User: The target is nucleoside 2-deoxyribosyltransferase from Mytilinidiaceae.

Target sequence: MSATDSRNIQNLPPPWLREKVEITLPQAPSNSKPHADFQTIIAQNTLSVKEQPSVFLAGSIEMGKAIQWQNNMTDHLKHAAVTVLNPRCGNWDPNTVSDISDPTFRGQVEWELEAMNKATVIAMYLDENTVSPISLLELGLFATSGKLVVCCPKAFWRKGNVQVMAKAYGFSLLETYEEFLPVVKERLGIKTE

Starting minibinder: MTIKELQEKIIILFPAMEDEDLEELVELANELKEKDIENGGEYLAQVADDIIKEVEEYEKEKQ

Backbone model:
Amino acid sequence: MSATDSRNIQNLPPPWLREKVEITLPQAPSNSKPHADFQTIIAQNTLSVKEQPSVFLAGSIEMGKAIQWQNNMTDHLKHAAVTVLNPRCGNWDPNTVSDISDPTFRGQVEWELEAMNKATVIAMYLDENTVSPISLLELGLFATSGKLVVCCPKAFWRKGNVQVMAKAYGFSLLETYEEFLPVVKERLGIKTE
Amino acid sequence: MTIKELQEKIIILFPAMEDEDLEELVELANELKEKDIENGGEYLAQVADDIIKEVEEYEKEKQ
Repeated sequence: MSATDSRNIQNLPPPWLREKVEITLPQAPSNSKPHADFQTIIAQNTLSVKEQPSVFLAGSIEMGKAIQWQNNMTDHLKHAAVTVLNPRCGNWDPNTVSDISDPTFRGQVEWELEAMNKATVIAMYLDENTVSPISLLELGLFATSGKLVVCCPKAFWRKGNVQVMAKAYGFSLLETYEEFLPVVKERLGIKTE
Repeated sequence: MTIKELQEKIIILFPAMEDEDLEELVELANELKEKDIENGGEYLAQVADDIIKEVEEYEKEKQ
């Protein structure tokens, strides 16, 4: 990073100093029947991935503050013979017991790291209303993997740093979910028309 | 610890963010920041600073 001229970094004030942005994601076509080979593996279930492309849905969770983009992405992919590795339970309640010392928290994160290592594609969405330091660490950890596709909206506060990393390491960087979705599909070998 | 080991350990500890882990988390983040700077890096050092600041804000809210 020191070889990169920092004068071109375009970061923003942190999200706690800014008004929240309304986020709307494009809805998948109404379709009740997934592809026969479509597979979803949700956190802490056995990582027995079929012999087909797989995508890990990385990105901002922040105790339920982040938009439920993982469900949206899954709906958009269910027509294809792919495996979705989804770290989000969907039922996380930020008001649940605060003193959980359960090893399953750490088992959850260890599962996520293993899933990212196994995945064909790591699709990362950086919710512009979040700080997302763990996602940024994961970005750094997997920047050289060749698997990373990042959606970094214009209002994400560290977008300047993400842009520099994308230039340095060559992973795909998109600003909108509408651009992100077809790139993820292409990386999974899904034909788009 | 190596930068990779520090990243992995912080990734594990930060989501749990229990009171007894906060001091260790800040220590790991400071070490990550120092090592990234020693290597001439900026990205991980900035992420480490962001983590330290988030812990500080969390502790203020508990007051």

Every structure and binding effect here is a computer prediction, not a measurement.

Round 1 makes Q7M and E57R. In the binder's first helix, Q7 hydrogen-bonds to the backbone of target L137, while E57, in the third, has no steady contact. Is this variant a poorer binder than the parent sequence?

Advisor: Yes, it is predicted to be much poorer, with no reliable placement on the target. Methionine cannot keep glutamine's hydrogen bond, but neither edit can be blamed individually.

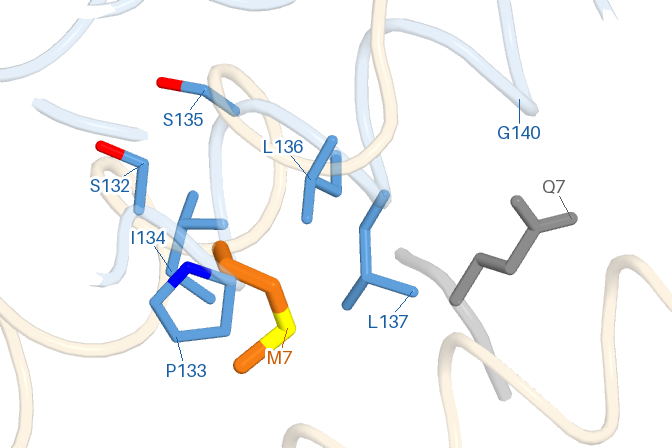
Q7M overlaid on the parent's pose near target L137, with the old side chain gray, the new one orange and target residues blue. Here and below, any dashes link polar atoms that lie close in one sampled model; the text counts only contacts that most of the models share.

User: Round 2 pairs Q7M with Y43F. Y43, in the third helix, hydrogen-bonds to the backbone of target L136 and rests against L136, N161 and M165. What's the likely effect?

Advisor: Likely a large loss in binding, with no dependable pose. Both edits remove hydrogen bonds to the target's backbone, which may be too much for this parent.

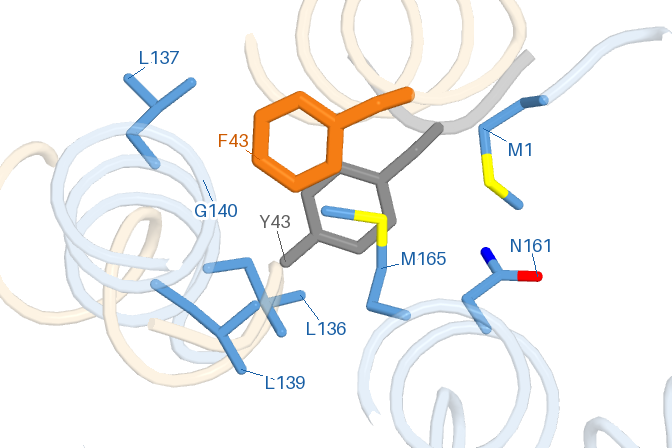
Y43F overlaid on the parent's pose near target L136, N161 and M165.

User: Round 3 tries Q7L, again replacing the hydrogen bond to target L137, plus G40S and G41E in a loop without steady contacts. Does the modelled complex tighten or loosen?

Advisor: It loosens greatly, and the binder's position becomes uncertain. Glycines allow turns that other residues resist, so loop strain could contribute.

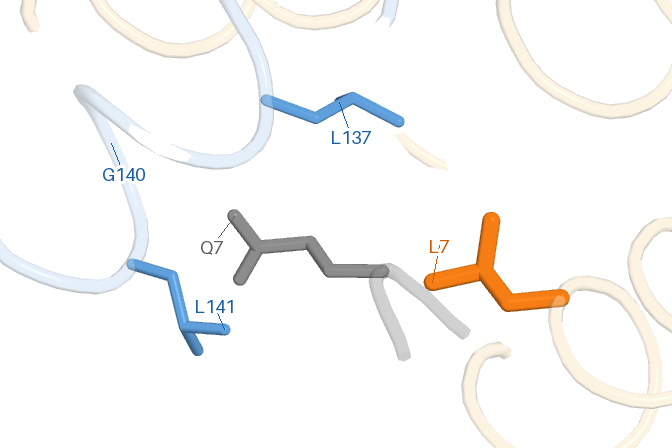
Q7L overlaid on the parent's pose near target L137, G140 and L141.

User: Round 4 makes K9E and P15K. K9 has no steady contact, and P15, just past the first helix, leans on target V109. Is this a poorer binder?

Advisor: Yes, far poorer in the prediction, with no clear docking. A flexible, charged lysine may be a bad substitute for a rigid proline against valine, though K9E could also matter.

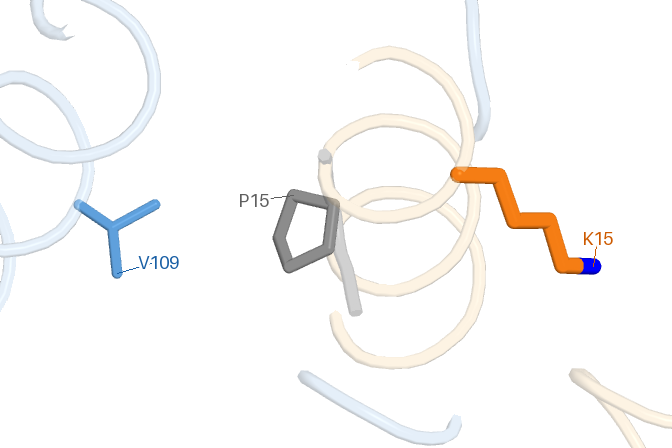
P15K overlaid on the parent's pose beside target V109.

User: Round 5 puts Q46T and E54L in the third helix. Q46 lies against target R158, while E54 touches target V131 and sits near the like-charged E62. What's the likely effect?

Advisor: Likely a steep drop in binding, without a trustworthy pose. Removing a charge repulsion should help in principle, but threonine is shorter than glutamine and less comfortable in helices, which might outweigh that.

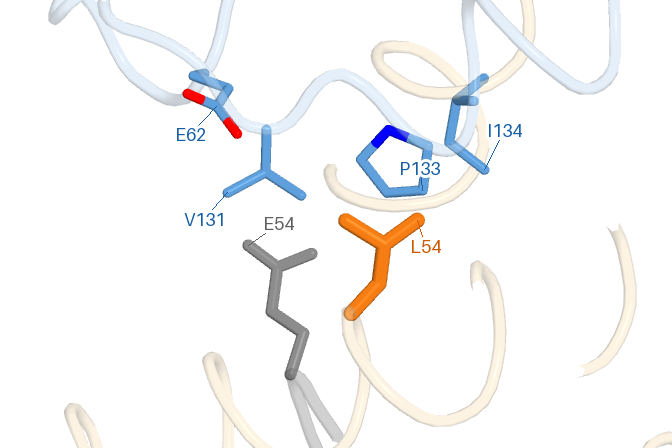
E54L overlaid on the parent's pose near target E62, V131 and P133.

User: Round 6 combines E54L with E8I and K53M. E8 only grazes target L141, and K53 rests on target W16. Does the model's complex tighten or loosen?

Advisor: It loosens sharply, with no settled arrangement. Three charged side chains become nonpolar together, and the contacts don't reveal which matters.

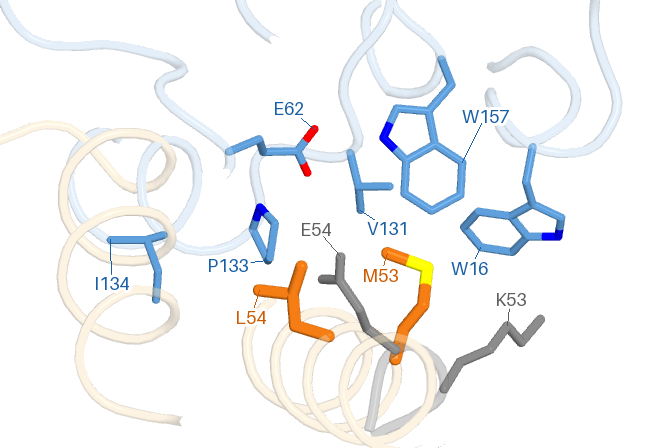
E54L and K53M overlaid on the parent's pose near target W16, E62 and V131.

User: Round 7 joins Y43F, Q46I and E54L, at positions touching target L136, R158 and V131 respectively. Is this a poorer binder?

Advisor: Yes, predicted binding is much weaker and the placement unreliable. Losing the tyrosine's hydrogen bond while putting a branched nonpolar residue beside the target's arginine may unsettle the third helix's grip.

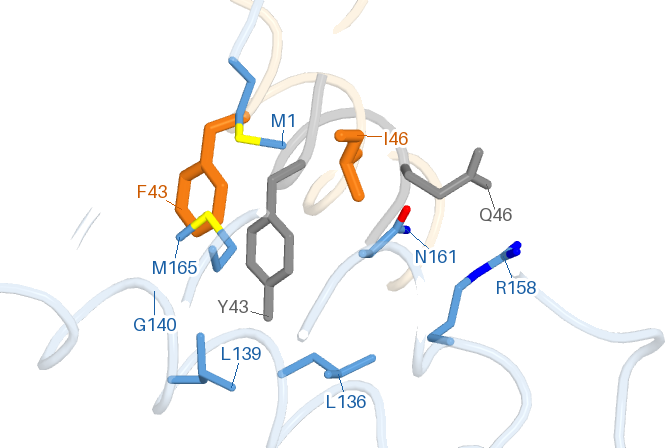
Y43F and Q46I overlaid on the parent's pose near target L136, R158 and M165.

User: Round 8 makes K4G and L32F. K4 lies against target L141, and L32, in the second helix, just brushes target L137. What's the likely effect?

Advisor: Likely a major loss in binding, with no convincing pose. Glycine removes a contacting side chain and tends to weaken helices, while phenylalanine could crowd the binder's fold.

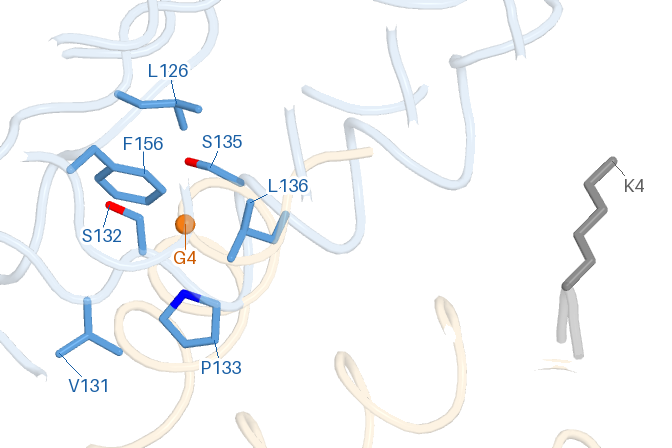
K4G overlaid on the parent's pose, with target L126, P133 and L136 among the residues drawn.

User: Round 9 makes E18R and V47K. Loop residue E18 has no steady contact, while V47 nestles against target P133, L136 and L137. Does the computed complex tighten or loosen?

Advisor: It loosens greatly and has no well-defined pose. V47K is the likelier cause, since it would bury a charge in a nonpolar patch, but it isn't tested alone.

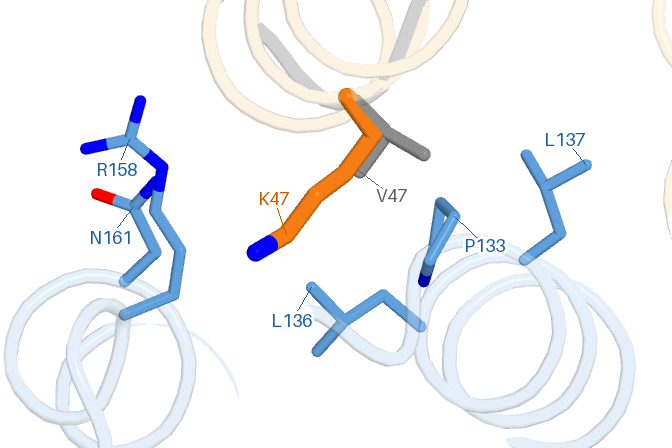
V47K overlaid on the parent's pose near target P133, L136 and L137.

User: Round 10 makes Q46L and D50K. Q46 touches target R158, and D50 forms a salt bridge with that arginine while resting on target W157. Is this a poorer binder?

Advisor: Yes, far poorer by prediction, with no reliable docking. Lysine would turn an attraction to R158 into a repulsion, a plausible cause, although Q46L may share the blame.

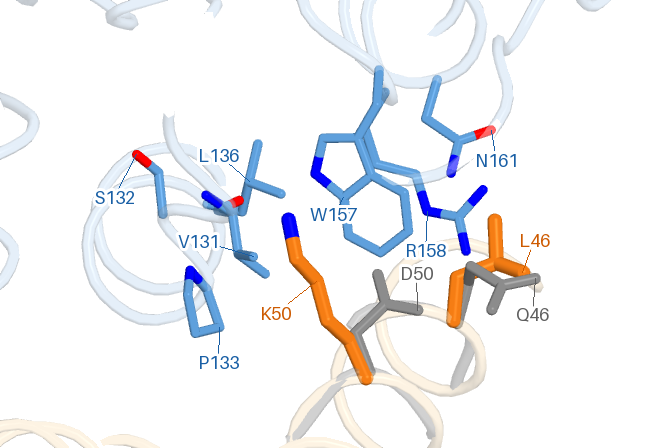
D50K and Q46L overlaid on the parent's pose near target W157 and R158.

User: Round 11 combines Q7M, M17G and E54L. Q7 bonds to the backbone of target L137, loop residue M17 has no steady contact, and E54 sits by target V131 and E62. What's the likely effect?

Advisor: Likely a gain in binding, and this becomes the parent sequence. M7 packs against target L141, L54 meets target W16, V131 and P133, and the binder's I12 picks up target V109. G17 still makes no steady contact.

Better nonpolar packing and relief of the repulsion with E62 may help. Yet Q7M and E54L each appear in earlier losses, so the benefit seems to depend on the combination, possibly including a more flexible loop.

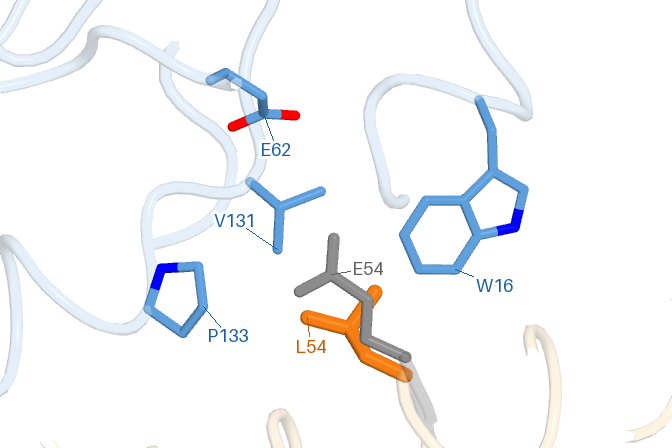
E54L beside target W16, E62, V131 and P133.

User: Round 12 makes I11M and A16S. I11, in the first helix, touches target L113, I134 and L137, and loop residue A16 now rests on target F105. Does the modelled complex tighten or loosen?

Advisor: It tightens, and both edits carry forward. M11 keeps target I134 and L137, gives up L113, and reaches V109 and E138. S16 only skims target F105, while M7 adds target L137. Flexible methionine may fit this surface better than branched isoleucine, though serine's share is unknown.

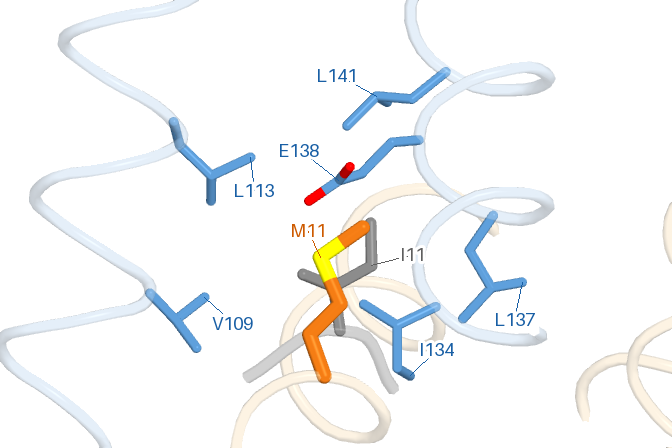
I11M among target V109, L113, I134, L137 and E138.

User: Round 13 makes E8Y and L32F. E8 now lies against target L113, and L32 hardly reaches target L137. Is this a poorer binder than the parent sequence?

Advisor: Yes, it is expected to bind far more weakly, and its placement is uncertain. Either ring might be too bulky. L32F has now appeared in two losses, but never alone.

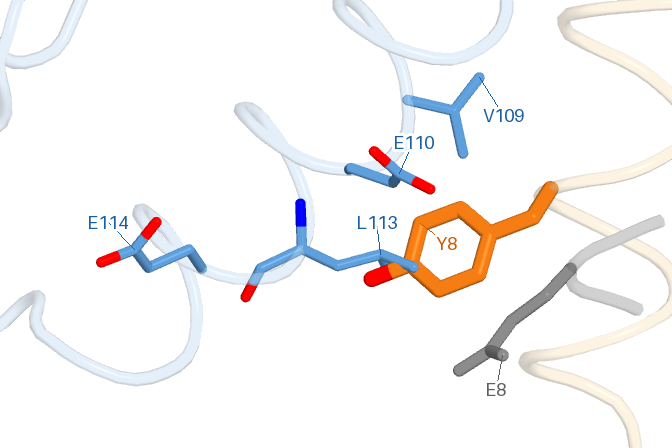
E8Y overlaid on the parent's pose near target E110, L113 and E114.

User: Round 14 makes P15Y, Y43I and L54W. P15 now touches target F105. Y43 keeps its hydrogen bond and sits among target L136, L139, N161 and M165, while L54 meets target W16, V131 and P133. What's the likely effect?

Advisor: Likely a large loss in binding, with no dependable pose. Isoleucine may underfill the tyrosine's site, and the new rings may overfill theirs or disturb the loop.

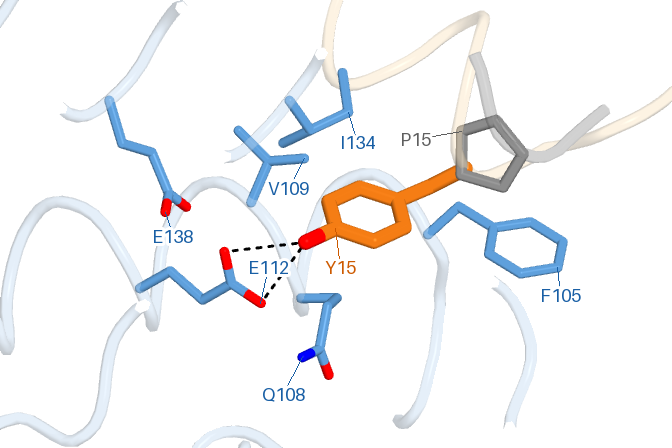
P15Y near target F105, V109 and I134.

User: Round 15 makes F14L and L54N. F14 ends the first helix against target P133 and I134, and L54 also touches P133. Does the predicted complex tighten or loosen?

Advisor: It loosens greatly, leaving no clear docking. A smaller residue at 14 and a polar one at 54 probably both erode the nonpolar cover around target P133.

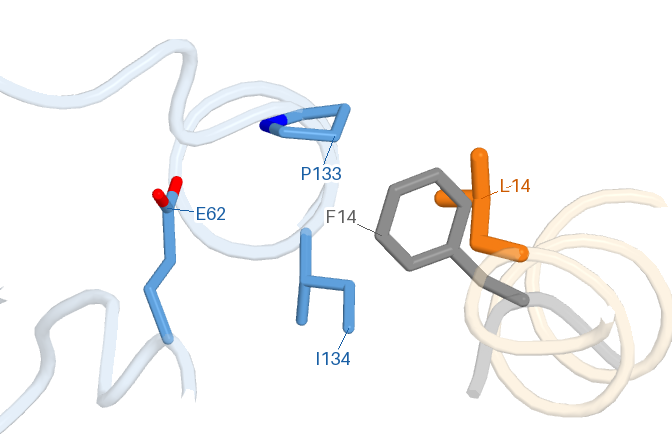
F14L beside target E62, P133 and I134.

User: Round 16 makes Y43F and E57R. Y43 hydrogen-bonds to the backbone of target L136, and E57 now grazes target W16. Is this a poorer binder?

Advisor: No, it is predicted to be a better one, and both edits stay. F43 loses the hydrogen bond but keeps target L136, L139, N161 and M165 and adds G140. R57 lies against target W16, plausibly because arginine pairs well with aromatic rings. Both edits appear in losses on the starting sequence, so the intervening changes may be what lets them work.

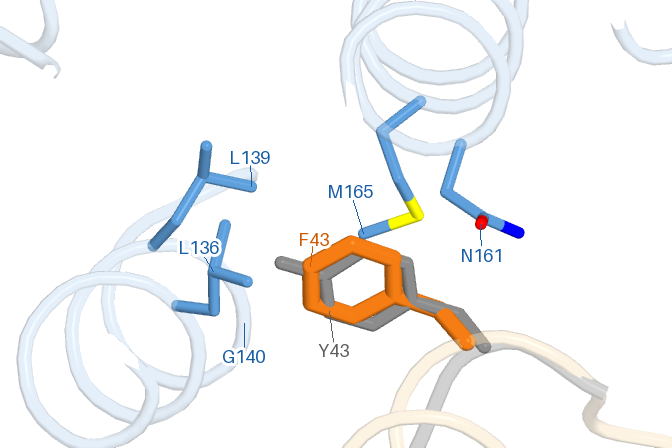
Y43F among target L136, L139, G140, N161 and M165.

User: Which design is best overall, and what does this target want?

Advisor: The round 16 design, carrying Q7M, I11M, A16S, M17G, Y43F, E54L and E57R. It has a confidently modelled interface and is predicted to bind far better than the start.

Final sequence: MTIKELMEKIMILFPSGEDEDLEELVELANELKEKDIENGGEFLAQVADDIIKLVERYEKEKQ

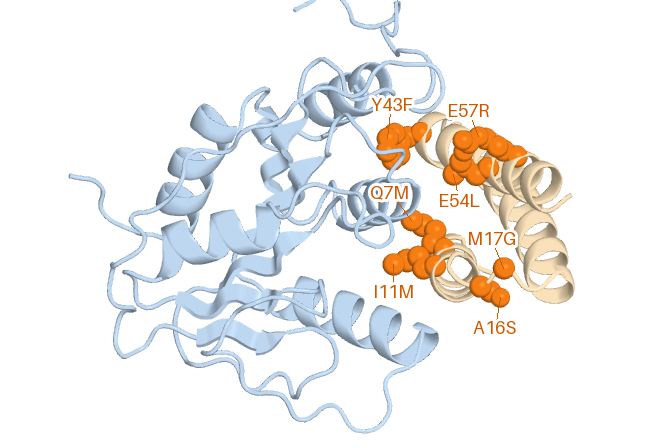
The whole final complex, with the target pale blue, the binder pale orange and side chains that differ from the start as orange spheres.

The predictions favor nonpolar packing from the binder's first and third helices along target P133 to L141. That means methionines at 7 and 11, an aromatic ring at 43, and retention of I10, F14, V47 and I51. They also favor I12 and P15 by target V109 and F105, leucine at 54 and arginine at 57 against target W16, and Q46 with an acidic D50 facing target R158.

They disfavor variants with lysine at 15, 47 or 50, added bulk at 8 or 32, a smaller residue at 14, or asparagine or tryptophan at 54. No edit is tested alone, and several that end up in the best design fare badly in other company, so these preferences are best read as combinations.